Scientist: The binder covers a surface made mostly of β-strands, together with the C-terminal tail, on the CRISPR-associated endoribonuclease Cas2 from Chlorobaculum tepidum.

The target sequence is: MLVLVTYDVNTETPAGRRRLRRIAKTCQNYGQRVQFSVFECNVDPAQWVKLRSKLLNEMDPKLDSLRFYFLGSNWQGRVEHEGAKEPRDLEGTLIL

The starting minibinder, 64 residues long, is: SIMRMYLIFFDDDGFRVVPQSEAKRVAGEKPPLILIYIEAESEEDRRRKVVLTLAKFDKLFRAQ

The two are predicted to dock like this:
Amino acid sequence: MLVLVTYDVNTETPAGRRRLRRIAKTCQNYGQRVQFSVFECNVDPAQWVKLRSKLLNEMDPKLDSLRFYFLGSNWQGRVEHEGAKEPRDLEGTLIL
Amino acid sequence: SIMRMYLIFFDDDGFRVVPQSEAKRVAGEKPPLILIYIEAESEEDRRRKVVLTLAKFDKLFRAQ
Repeated sequence: MLVLVTYDVNTETPAGRRRLRRIAKTCQNYGQRVQFSVFECNVDPAQWVKLRSKLLNEMDPKLDSLRFYFLGSNWQGRVEHEGAKEPRDLEGTLIL
Repeated sequence: SIMRMYLIFFDDDGFRVVPQSEAKRVAGEKPPLILIYIEAESEEDRRRKVVLTLAKFDKLFRAQ
């Protein structure tokens, strides 16, 4: 299954830069970096359990957030959010 | 040929990628939060475009 991992971290601090390096290394064991803090991971269910656990251990949940976009084989997907800055509620339909 | 589709997000943290011809029906069955139009030239291009669109949406979503 394809999981897009996005990571929100302040890289103006050494600690934040270190966390991003660790998150990036962990994700690249299962896939490729798409953008500075965005990673495409191809995993089975067992690998996902391990990947998710390691990412959560590496992030700082008080400062950072992770979002996981799961894209299944039928182009049906889900999003999960972990950490700080709860997603903003969007009101009404937005067409882009 | 060009594949025309929409990436659709719902308020239950679900999303779908559907052909343009099905977008109205899918949106009528379950009210969407966001529809994003995508064009692709092949299945490989479709996958790449979907990933890039998710990344762009994520930045927009977080820009608050």

How do they fit together?

Colleague: Binder strand 2 pairs with the target strand from W75 to V79, strand 3 pairs with the tail at L94 to L96, and helix 2 lies across the target's sheet. All structures and effects on binding here are computed, not measured.

Scientist: Would you keep or drop the L33R variant, in strand 3?

Colleague: Drop it; predicted binding suffers. Leucine rests against target L90. Arginine keeps the backbone pairing with target L94, but trades that packing for a salt bridge to D89 and a hydrogen bond to the backbone of L90. Those polar contacts may not repay the lost hydrophobic one, though packing shifts elsewhere too.

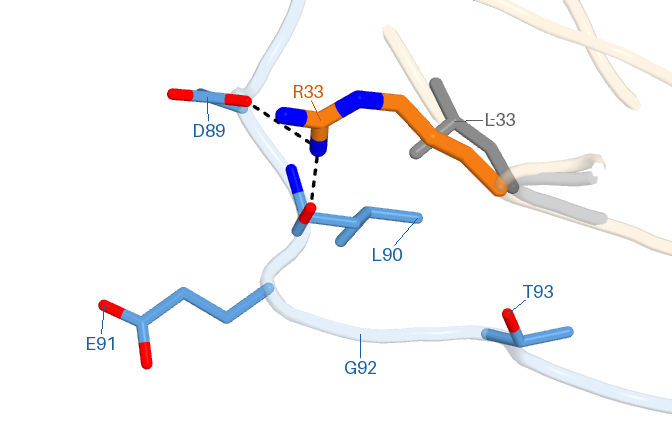
L33R with target residues D89 to T93, showing the old side chain in gray, the new one in orange and the target's residues in blue. In every panel, a dashed line is a polar contact in that particular model; the text follows the consensus of the predictions, so the two can differ.

Scientist: Do G14T in strand 2 and F57I in helix 2 make this a better binder?

Colleague: Yes, a far better one by prediction, and it becomes the current lead. The contacts hardly explain why. Threonine, like glycine, only grazes target G77 and R78, isoleucine loses phenylalanine's faint touch on target Y69, and binder F9 gains packing against target V79. Threonine generally suits strands better than glycine and may steady this one, but neither replacement can be credited alone.

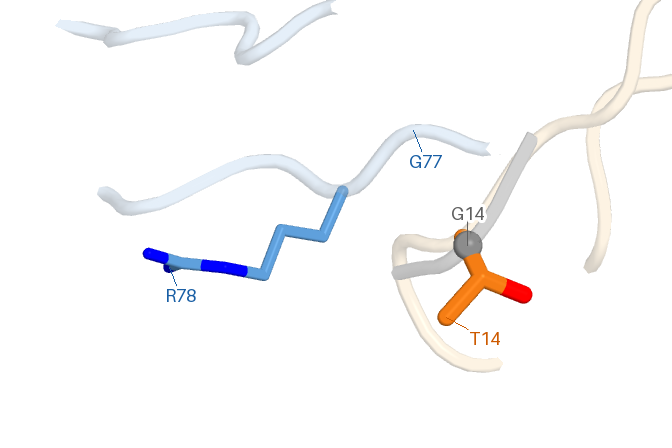
G14T with target G77 and R78.

Scientist: Does D45E, in helix 2, leave binding intact?

Colleague: Yes, predicted binding is essentially untouched. Neither residue makes a lasting contact with the target, and the extra methylene leaves the charge unchanged. The current lead keeps D45.

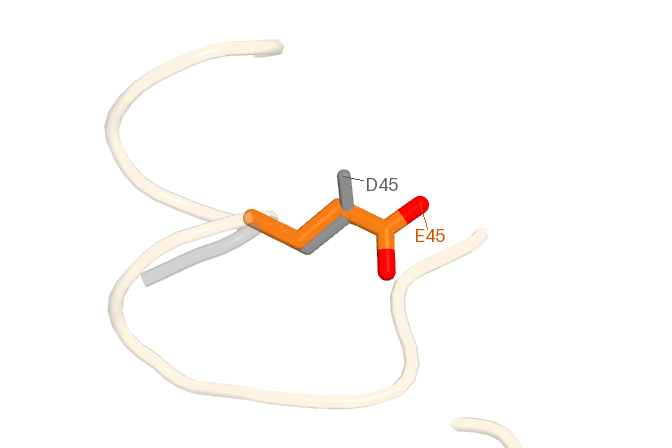
D45E, with no target residue near enough to be drawn.

Scientist: Is the Q64A variant, at the binder's C-terminus, an improvement?

Colleague: No; modelled binding is neither better nor worse. In the current lead this glutamine has no stable partner on the target, and alanine finds none either, so there seems little to lose by trimming it. Q64 stays.

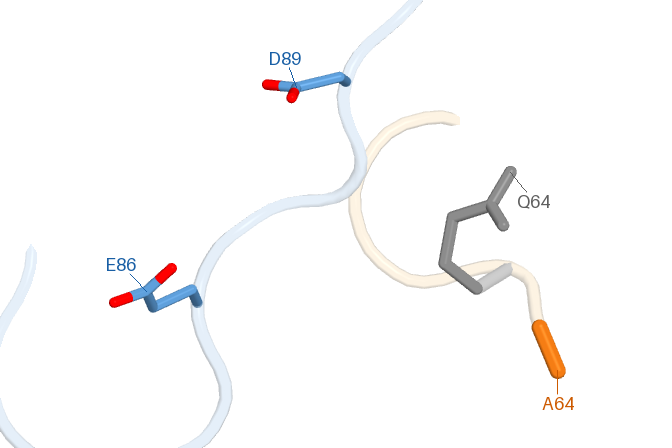
Q64A with target E86 and D89.

Scientist: Could F61L, late in helix 2, boost affinity?

Colleague: Yes, it is predicted to, and this variant becomes the current lead. Phenylalanine leans on target L90, whereas leucine only brushes R67, Y69, E86, R88 and L90. Meanwhile, binder D11 gains a backbone hydrogen bond to target R88, and binder L35 packs against target I95. The smaller side chain may let the surrounding interface settle.

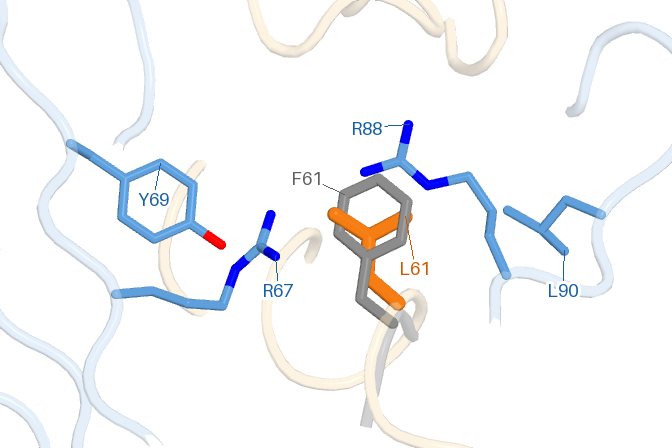
F61L with target R67, Y69, R88 and L90.

Scientist: Would you keep or drop R46L, in helix 2?

Colleague: Either way; computed binding doesn't shift. Both side chains lie against target W75, which suggests that leucine can stand in for arginine beside the indole ring. Contacts elsewhere come and go, and the current lead keeps R46.

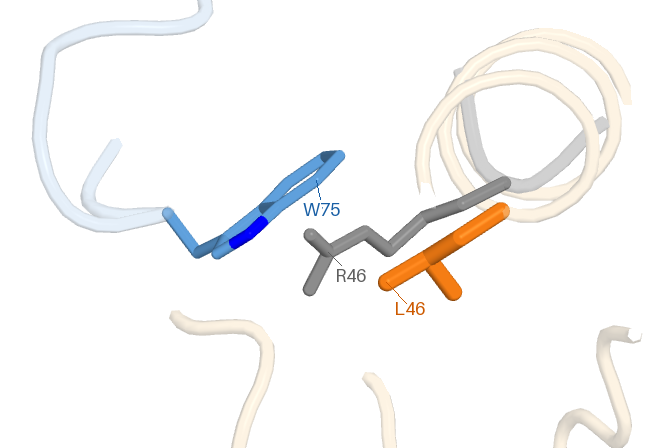
R46L with target W75.

Scientist: Does I36V in strand 3, with L54I and L61D in helix 2, make a better binder?

Colleague: No, it is predicted to be no different. Valine loosens the contact with target L96, while I54 keeps target Y69 and adds L4 and L71. Binder D61 replaces leucine's glancing contacts with a salt bridge to target R67 and packing against P87 and L94. Binder P32, however, lets go of target T93. Gains and losses may cancel, and the current lead stands.

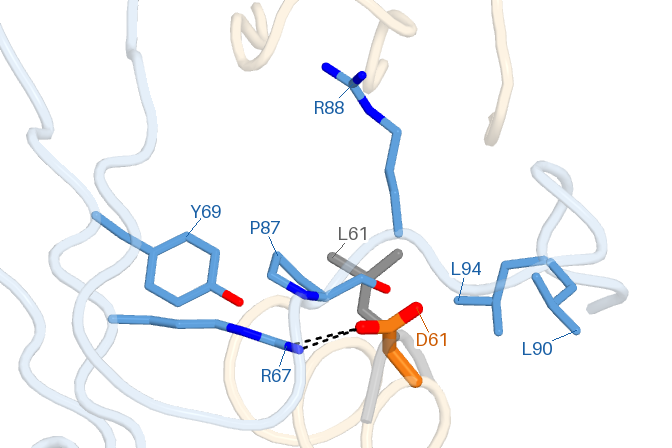
L61D with target R67, Y69, P87, R88, L90 and L94.

Scientist: Does A55Q, in helix 2, leave binding intact?

Colleague: No, it impairs predicted binding, so A55 stays. Alanine sits lightly against target L4, Q35 and V38. Glutamine presses on V38, and elsewhere binder D11 and D13 lose their bonds to target R88. A longer, polar side chain probably fits poorly where the helix runs close to the sheet.

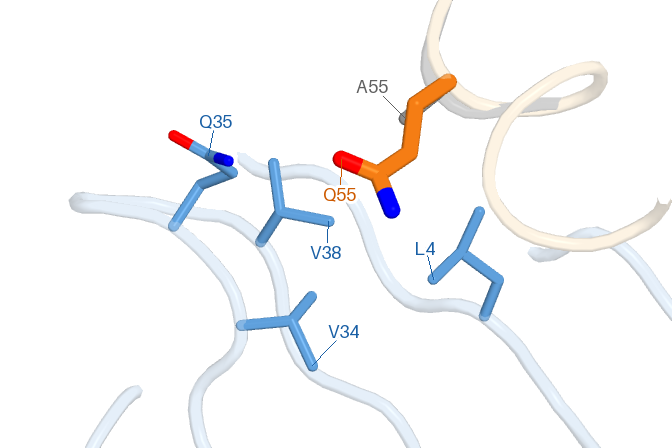
A55Q with target L4, V34, Q35 and V38.

Scientist: Does combining V51N, D58H and K59S, all in helix 2, represent an improvement?

Colleague: No, a large predicted regression, so it is dropped. In the current lead, V51 packs against target V34, and K59 hydrogen-bonds to target Q35. Binder D58 hydrogen-bonds to target T6 and Y69 and forms a salt bridge with R67. The variant cannot be placed reliably on the target, so its contacts are unknown. Disturbing all three sites plausibly unseats the helix, but the blame can't be divided.

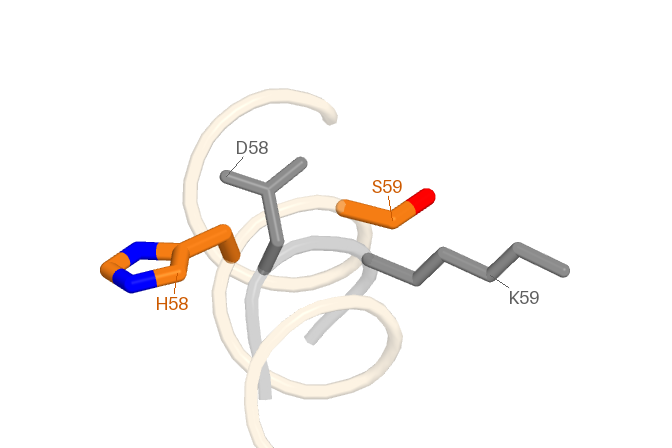
D58H and K59S, with the old binder overlaid on the new pose and no target residue near enough to be drawn.

Scientist: Could D11K in a loop, with L60I in helix 2, strengthen binding?

Colleague: No, binding is expected to stay level. Lysine gives up aspartate's backbone hydrogen bond to target R88 and only skims D89. Isoleucine settles against target L94, which leucine scarcely reaches, and binder L61 gains a backbone bond to target R88. It looks like an even trade, and the current lead is unchanged.

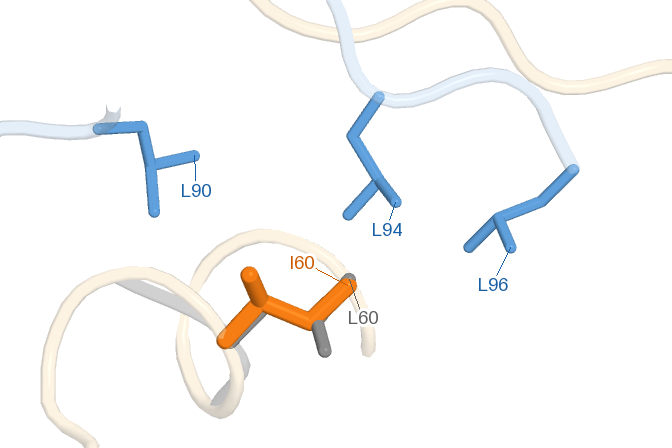
L60I with target L90, L94 and L96.

Scientist: Would you keep a variant with F9Y in strand 1, plus R46W and D58N in helix 2?

Colleague: Drop it; predicted binding suffers badly. Binder Y9 still contacts target V79 and adds a hydrogen bond to R67, while binder W46 still meets target W75. Binder N58 retains the hydrogen bonds to target T6 and Y69 but, being neutral, loses the salt bridge to R67. The bridge from binder R62 to target D8 also goes. The missing charge at 58 is a reasonable suspect, though the other replacements could contribute.

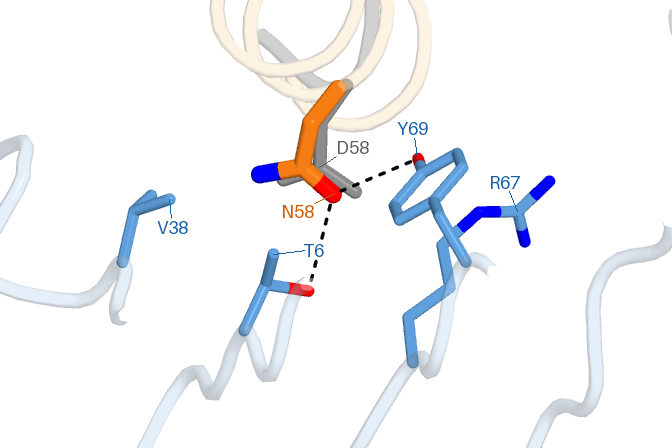
D58N with target T6, V38, R67 and Y69.

Scientist: Do P32V, in the loop before strand 3, and I36A, within that strand, make the binder better?

Colleague: No, it's no different in the predictions, and the current lead stays. Valine preserves proline's packing and backbone hydrogen bond with target T93, and alanine still reaches target L96. Binder I34 gains packing against target L94 and L96. Strand pairing relies on the backbone, which may explain the tolerance here.

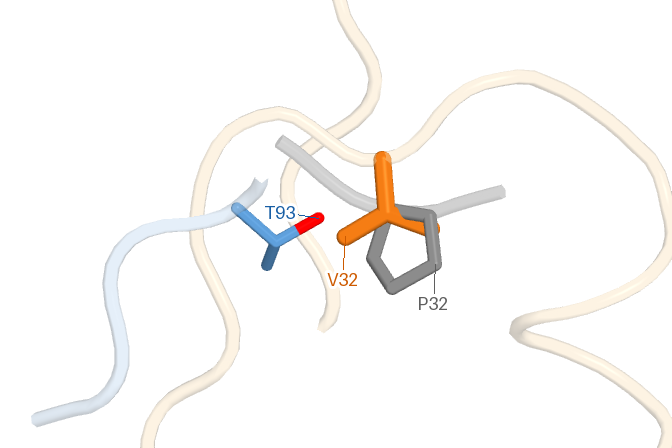
P32V with target T93.

Scientist: Do D11K, I36A and R46L together, spanning a loop, strand 3 and helix 2, leave binding intact?

Colleague: Yes, and they slightly improve predicted binding, making this the current lead. Binder A36 and L46 maintain the contacts with target L96 and W75, respectively. Binder K11 loses the bond to target R88 and just grazes L90. Binder F9, I34 and L35 gain packing, while the salt bridges to target R88 and D8 disappear. The packing may tip the balance, but each replacement has appeared in a variant that made no difference, so none earns individual credit.

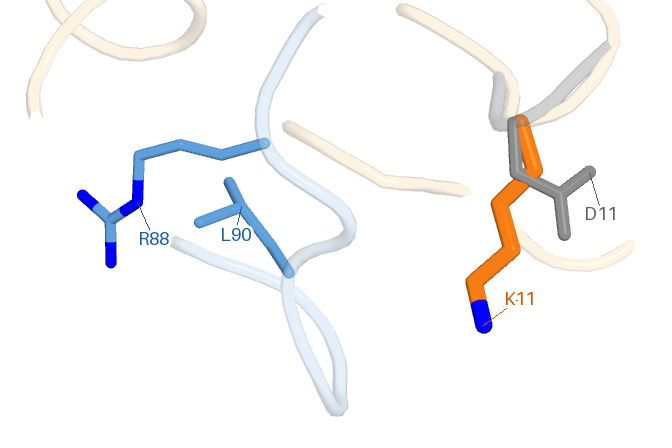
D11K with target R88 and L90.

Scientist: Could V51I and D58V, in helix 2, boost affinity?

Colleague: No, they are predicted to reduce it sharply, so neither is kept. The contact at binder position 51 moves from target V34 to L2 and E40. Binder V58 still lies against target T6 and Y69, but its side chain can form neither aspartate's hydrogen bonds to them nor the salt bridge to R67. Filling this polar site with hydrocarbon is probably costly, although V51I may share the blame.

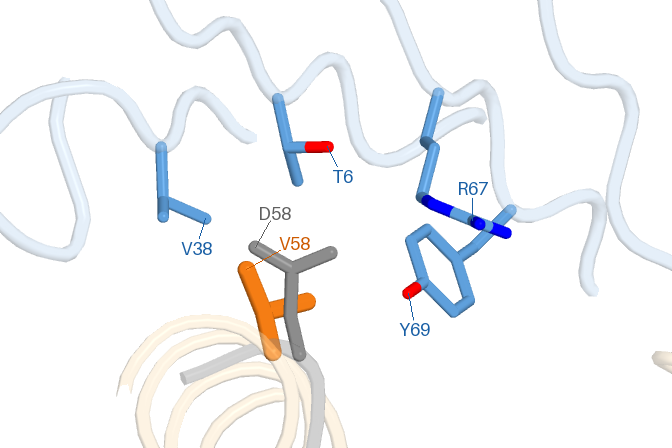
D58V with target T6, V38, R67 and Y69.

Scientist: Which design is best overall?

Colleague: The one carrying D11K, G14T, I36A, R46L, F57I and F61L. It is predicted to bind far better than the start, with a confidently modelled interface.

Its sequence is: SIMRMYLIFFKDDTFRVVPQSEAKRVAGEKPPLILAYIEAESEEDLRRKVVLTLAKIDKLLRAQ

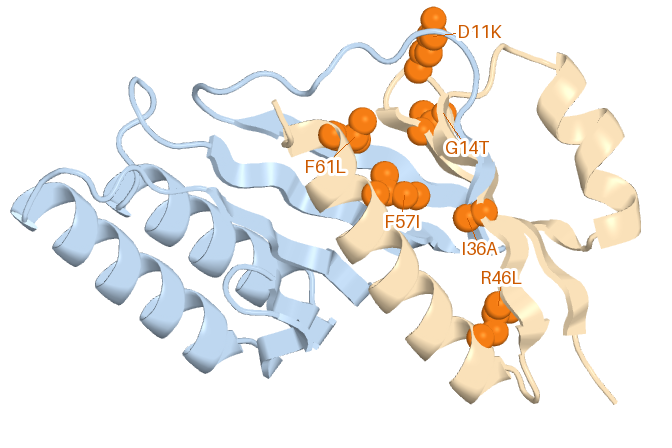
The final complex, with the target in pale blue, the binder in pale orange and the side chains that differ from the start as orange spheres.

Scientist: What does this target want from a binder?

Colleague: The predictions favor backbone pairing along two edges: binder residues 13, 15 and 17 with target V79, G77 and W75, and binder residues 33, 35 and 37 with target L94 and L96. Hydrophobic binder side chains at 9, 15, 17 and 33 to 35 reinforce that pairing, and those at 50, 51 and 54 cover the sheet. Binder position 46 accepts leucine or arginine against target W75, and positions 32, 36, 45 and 64 tolerate the replacements tried.

They also favor threonine at binder position 14 together with isoleucine at 57, leucine over phenylalanine at 61, and aspartate at 58, facing target T6, R67 and Y69 with binder R62 alongside. Every variant lacking that aspartate is predicted to bind far worse, though none changes it alone. On this evidence, avoid removing its charge, putting arginine in place of binder L33, or crowding binder position 55 with a long polar side chain.